The nanobody in these trials covers a patch of loops, a strand edge and a short stretch of helix on a polyhydroxyalkanoic acid system family protein from Hyphomicrobiales. All structures and effects on binding are computed by a model rather than measured. Numbering runs sequentially along each chain, not by an antibody scheme.

Target: MAQPIVVTVSHSLGAAEAQRRIARGLEKGKTELSAVFSAFEADWKANHADLRLVALHQQVTAGLDVFDDVVRVEVSLPWYLSALQDKIAGVLKRQSEKALQIGQG

Starting nanobody: QVQLVESGGGLVQAGDSLRLSCAASGRTFSLYHLGWFRQAPGKERERVASIISLLDLTDYADSVKGRFTISRDNAKRTLYLQMNTLKPEDTAVYYCAAHDSSQQDYWGQGTQVTVSS

Folding the sequences together gives this model.
């Protein structure tokens, strides 16, 4: 049984620039997220990335889609990790915002 | 191996409270990720609440937030679900669940909760 989480981050960069920034951020974020996750892989197909992580020795999968005005991340958690939902969503939102350089950078 | 036995179900009136218990037979209760699920007739089983081993982080289905509380007592090897302000929509068979270090899910046989209006 899985409980999907959906995180959205609005932007005005256009899809091409947003995707470039997200891809760069995933490489940097892999380093910054290593204390939380034991592995991180991203497989891009056009504007979509399949993400594979390991948290608490369990595989966690996510899909990331980059659009002209929003980045959407959907995360699937097994039922026994559902209490980490808010923590994982917060990390993903913060890292996406950082990668997109949406604020005062 | 873990055996889970639920108790505390019954027939109550809307607005009442009820506390479910789940007794676990097994040696490492404190290491289990634990949860309560429910299934109404003709519906899919849904997660009601969960608690992560060692971290005591909890999560609830939106339909029960603020009314239900999951807790556990490691010394008694027992998981609880406190159900307040019960509604007819809460009528279901309630199941205790555990996920252990061997990556297996364990389920109890269920206890019936019926809420009359």
């Amino acid at each position: 049984m899985a409980q999907p989480i959906v995180v959205t981050v609005s932007h005005s960069l256009g899809a091409a620039e947003a995707q470039r920034r997200i891809a760069r951020g995933l490489e940097k974020g892999k380093t910054e997220l290593s204390a939380v996750f034991s592995a991180f892989e991203a497989d891009w197909k056009a504007n979509h990335a399949d993400l594979r992580l390991v948290a608490l020795h369990q595989q966690v999968t996510a899909g990331l889609d980059v659009f002209d005005d929003v980045v959407r991340v959907e995360v699937s958690l097994p039922w026994y990790l559902s209490a980490l939902q808010d923590k994982i969503a917060g990390v993903l939102k913060r890292q996406s915002e950082k990668a997109l350089q949406i604020g005062q950078g | 191996q873990v055996q889970l036995v639920e108790s505390g179900g019954g027939l109550v009136q809307a607005g009442d409270s009820l506390r479910l218990s789940c007794a676990a037979s097994g040696r490492t209760f404190s290491l289990y990720h634990l949860g309560w699920f429910r299934q109404a007739p003709g519906k899919e089983r849904e997660r009601v609440a969960s608690i992560i081993s060692l971290l005591d982080l909890t999560d609830y289905a939106d339909s029960v937030k603020g009314r239900f509380t999951i807790s556990r007592d490691n010394a008694k090897r027992t998981l609880y679900l406190q159900m307040n302000t019960l509604k007819p929509e809460d009528t279901a068979v309630y199941y205790c669940a555990a996920h252990d270090s061997s990556q297996q899910d364990y389920w109890g046989q269920g206890t019936q909760v019926t809420v009359s209006s």

Each trial is compared with the reference, the best design so far.

## Trial 1: positions 99 and 103

CDR3 takes H to R at position 99 and Q to S at position 103. The starting design has no reliable pose, so the old contacts are unknown. Predicted affinity increases, and this becomes the reference. R99 hydrogen-bonds to target Q58 and Y80 and lies against W79 and Y80, while S103 also hydrogen-bonds to Q58. Arginine's reach probably suits this mixed polar and aromatic surface, though either mutation could drive the gain.

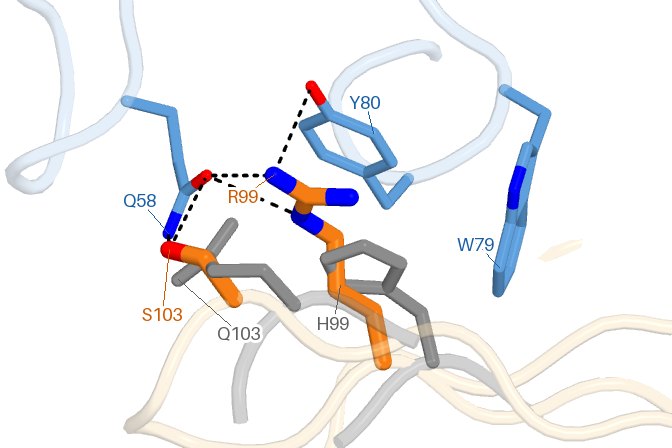
H to R at position 99 and Q to S at 103, with old side chains gray, new ones orange, and target Q58, W79 and Y80 blue. Here and below, any dashes link polar atoms that lie close in one sampled model; a bond that most other predictions lack is treated as absent in the text.

## Trial 2: positions 58 and 59

The mutations are T to F at position 58 and D to L at position 59, in CDR2. T58 grazes target A83, and D59 rests against S82 and A83. Predicted binding is much weaker. No dependable pose emerges, but two greasy side chains may be ill suited beside a target serine.

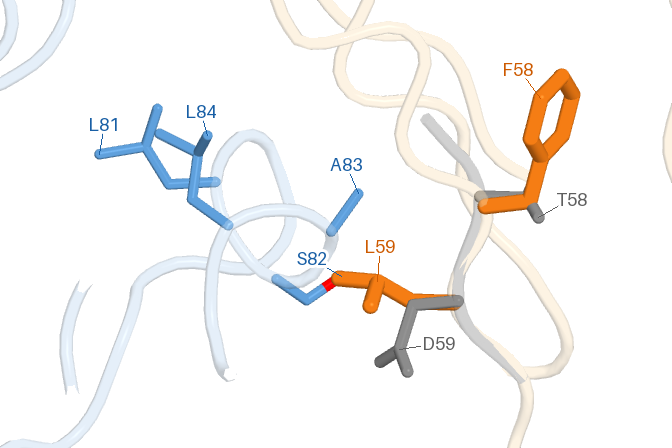
T to F at position 58 and D to L at 59, overlaid on the earlier pose with target L81, S82, A83 and L84.

## Trial 3: position 35

G to E at position 35 replaces a CDR1 glycine that just reaches target W79. The modelled interaction gets far weaker, and the pose becomes uncertain. The glycine probably leaves room that a long, charged side chain would crowd.

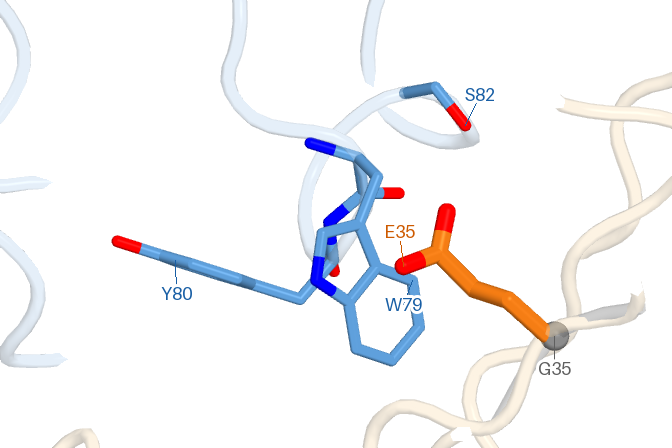
G to E at position 35, overlaid on the earlier pose with target W79, Y80 and S82.

## Trial 4: positions 59 and 103

D to E at position 59 accompanies S to T at position 103. D59 meets target S82 and A83, and S103 hydrogen-bonds to Q58. The pair is predicted to impair binding and gives no trustworthy pose. Both mutations keep the chemistry but add a carbon, suggesting that size matters at one site or both.

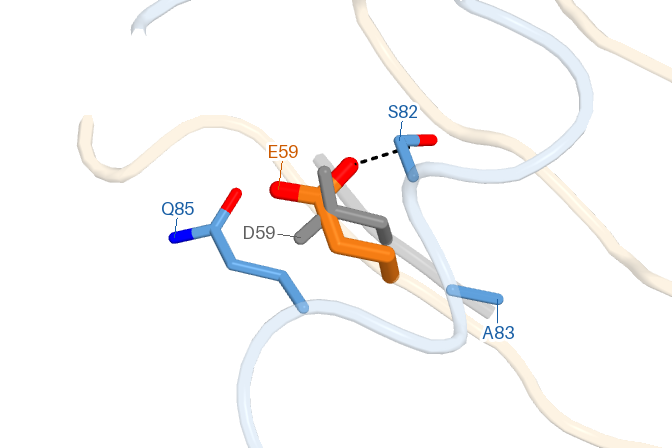
D to E at position 59, with target S82, A83 and Q85.

## Trial 5: positions 57 and 97

This trial combines L to I at position 57 in CDR2 with A to V at position 97 in CDR3. L57 leans on target K87, and A97 on W79. Predicted affinity decreases. The new contacts are unresolved, but both replacements branch near the backbone, which may be awkward in a close fit.

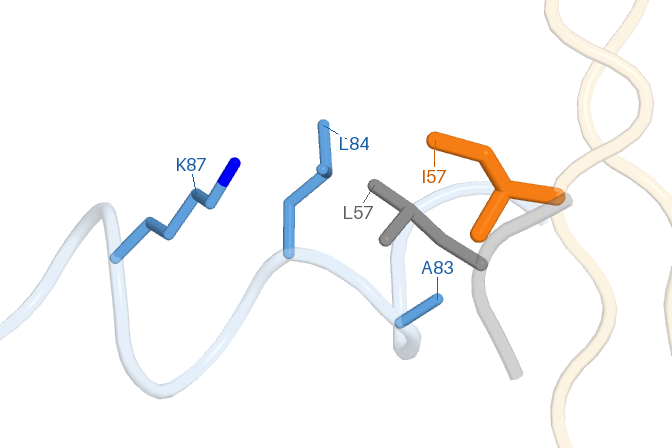
L to I at position 57, with target A83, L84 and K87.

## Trial 6: position 34

The single mutation is L to V at position 34, a CDR1 residue only marginally in contact with target W79. The variant is predicted to bind much worse and has no settled pose. So slight a contact does not explain this. The leucine may instead support the nanobody's core and CDR1.

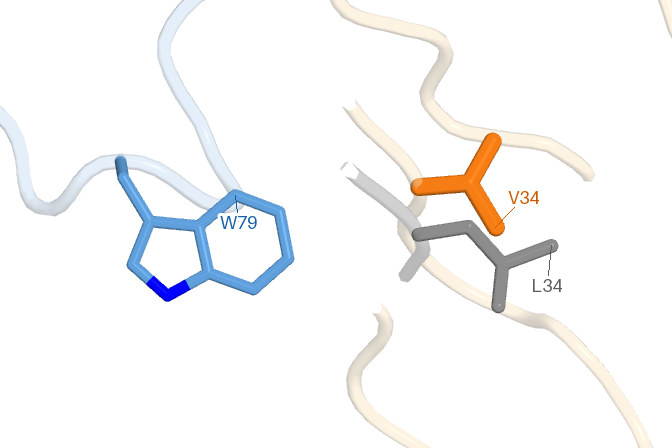
L to V at position 34, with target W79.

## Trial 7: positions 97 and 98

CDR3 receives A to W at position 97 and A to G at position 98. A97 sits against target W79, which A98 only brushes. Predicted binding is far weaker, with no reliable pose. The added tryptophan may crowd W79, or the glycine may loosen the base of the loop.

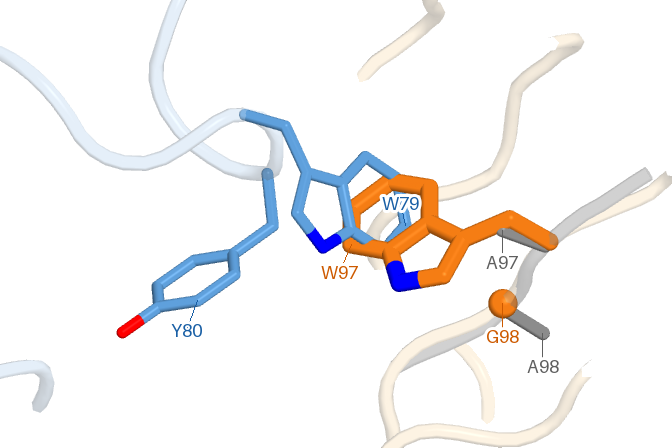
A to W at position 97 and A to G at 98, overlaid on the earlier pose with target W79 and Y80.

## Trial 8: positions 98 and 103

Here A to Y at position 98 joins S to L at position 103. A98 skims target W79, and S103 hydrogen-bonds to Q58. The modelled interaction gets weaker, and the placement is unclear. Leucine cannot make the serine's hydrogen bond, and tyrosine may disturb the loop's base.

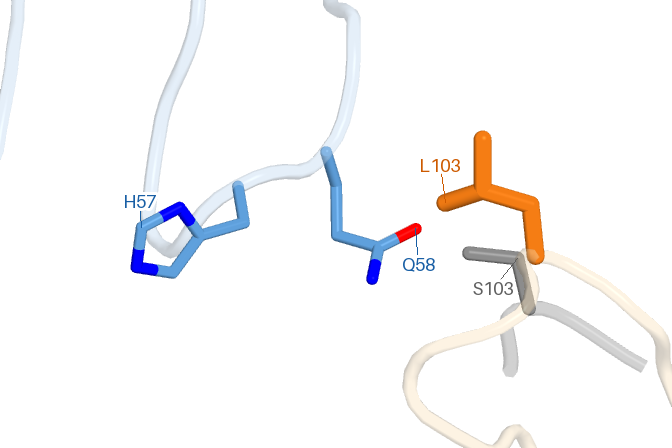
S to L at position 103, with target H57 and Q58.

## Trial 9: positions 34 and 103

The mutations are L to W at position 34, which lightly touches target W79, and S to G at position 103, a hydrogen-bond partner of Q58. This design is predicted to bind worse and lacks a convincing pose. Losing the hydroxyl could be responsible, as could altered packing beneath CDR1.

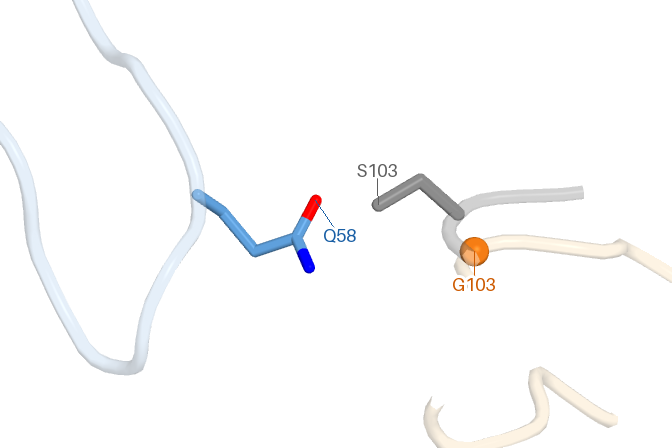
S to G at position 103, with target Q58.

## Trial 10: position 52

I to V at position 52 shortens a CDR2 side chain nestled among target L56, A83 and L84. Predicted affinity decreases, and the pose is no longer well defined. With one carbon fewer, valine probably fills this hydrophobic patch less completely.

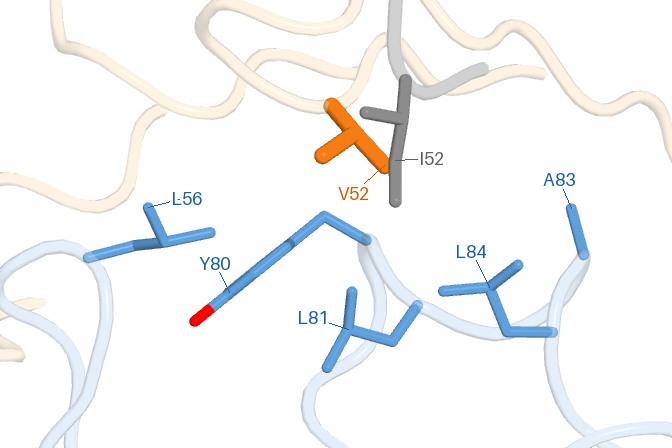
I to V at position 52, with target L56, Y80, L81, A83 and L84.

## Trial 11: positions 32 and 33

CDR1 takes Y to I at position 32 and H to S at position 33. Y32 has no consistent target contact, while H33 lies against target Y80 and hydrogen-bonds to its backbone. The pair is predicted to improve binding and enters the reference.

I32 now meets target Q58, and S33 keeps the hydrogen bond while touching both W79 and Y80. Binder R47 loses contact with target S82, as does binder L55 with target L56. Smaller side chains may let CDR1 settle closer, although their separate effects are unknown.

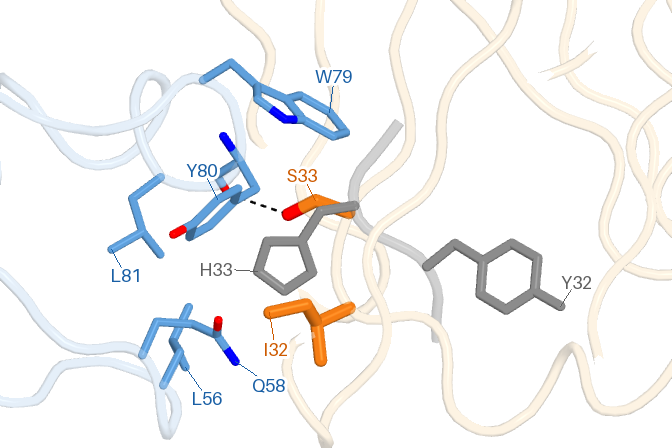
Y to I at position 32 and H to S at 33, with target L56, Q58, W79, Y80 and L81.

## Trial 12: position 55

L to Y at position 55 alters a CDR2 residue that hardly reaches target L84. The modelled interaction gets stronger, and the tyrosine is kept. Y55 rests firmly on L84, so its broad ring probably covers hydrophobic surface that leucine leaves exposed.

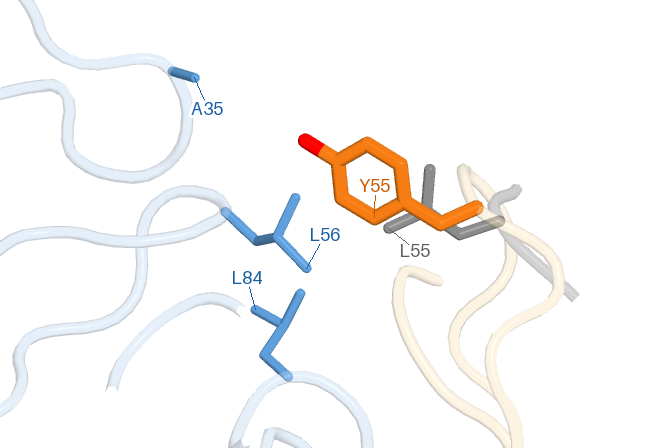
L to Y at position 55, with target A35, L56 and L84.

## Trial 13: positions 100 and 105

In CDR3, D to S at position 100 comes with D to T at position 105. The backbone of D100 hydrogen-bonds to target Q58, and D105 grazes W79. Predicted binding is stronger, so both mutations are carried forward. Their contacts are unchanged, but the backbone of neighbouring S101 gains a hydrogen bond to Q58. Removing negative charge may help the loop settle along the target strand.

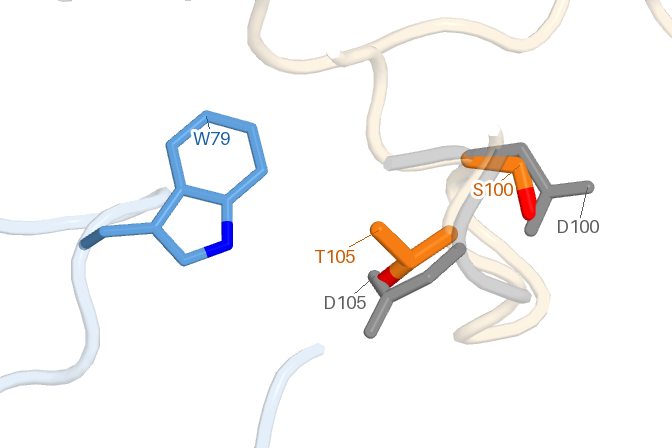
D to S at position 100 and D to T at 105, with target W79.

## Trial 14: positions 33 and 34

S to I at position 33 is paired with L to A at position 34. S33 touches target Y80 and hydrogen-bonds to its backbone, and L34 brushes W79. Predicted affinity decreases sharply.

I33 contacts target L56 and Y80 without the hydrogen bond, while A34 still brushes W79. Binder Y55 and L57 gain contacts with target L56 and L84, respectively, but binder I32 slips from target Q58, R99 from W79 and S101 from H57. The lost bond or reduced support beneath CDR1 may shift the interface.

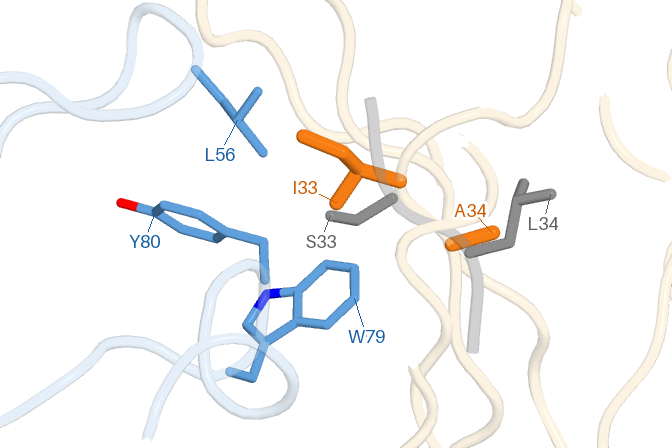
S to I at position 33 and L to A at 34, with target L56, W79 and Y80.

## Trial 15: positions 54 and 56

CDR2 receives L to V at position 54 and D to L at position 56. Binder L54 just touches target L56, and binder D56 makes no lasting contact. Predicted binding is essentially unchanged, and the reference stays. Both new residues remain peripheral, which probably explains the indifference, although binder Y55 gains contact with target L56.

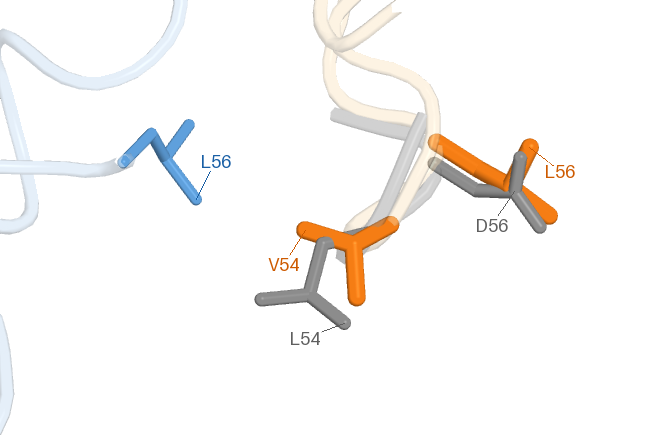
L to V at position 54 and D to L at 56, with target L56.

## Trial 16: positions 58 and 97

The mutations are T to V at position 58, which skims target A83, and A to L at position 97, which rests on W79. The variant is predicted to bind worse. Both contacts persist, but binder S101 loses touch with target H57. Extra bulk at 97 may displace CDR3, though the lost hydroxyl at 58 could also matter.

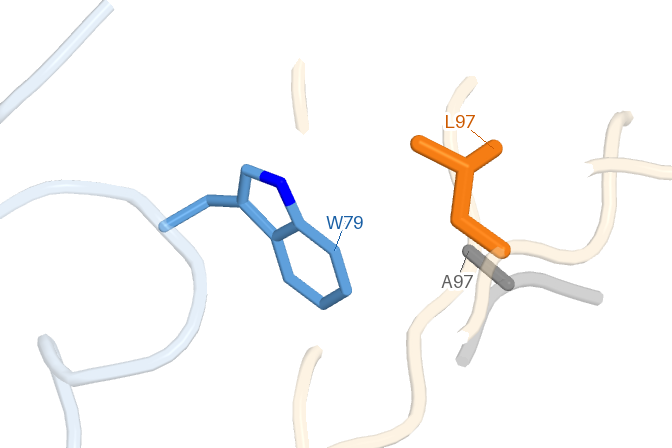
A to L at position 97, with target W79.

## What this target wants

The best design comes from trial 13 and carries I32, S33, Y55, R99, S100, S103 and T105. It is predicted to bind far better than the start, with moderate confidence in the modelled interface.

Final nanobody: QVQLVESGGGLVQAGDSLRLSCAASGRTFSLISLGWFRQAPGKERERVASIISLYDLTDYADSVKGRFTISRDNAKRTLYLQMNTLKPEDTAVYYCAARSSSSQTYWGQGTQVTVSS

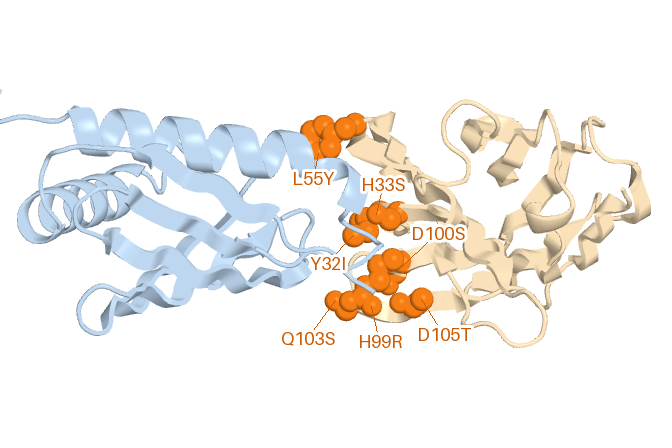
The final complex, with the target pale blue, the binder pale orange and side chains that differ from the start as orange spheres.

Around target W79 and Y80, the predictions favor a close fit. Binder F37, R47 and A97 meet W79, S33 hydrogen-bonds to the Y80 backbone, and R99 spans both rings. Target Q58 is best served by hydrogen bonds, from R99, S103 and the backbone at 100 and 101, with I32 alongside.

On the target's helix, the predictions favor well-fitted hydrophobic side chains in CDR2. Binder I52 fills the patch formed by target L56, L81, A83 and L84, Y55 covers L84 and K87, and L57 meets A83 and K87. Short polar residues, S50 and D59, hydrogen-bond to target S82.

Single mutations argue against shortening binder I52 or L34, or putting glutamate in place of G35. Less directly, since the evidence comes from pairs, the predictions disfavor enlarging A97, replacing A98, D59 or S103, and losing the hydrogen bond at 33.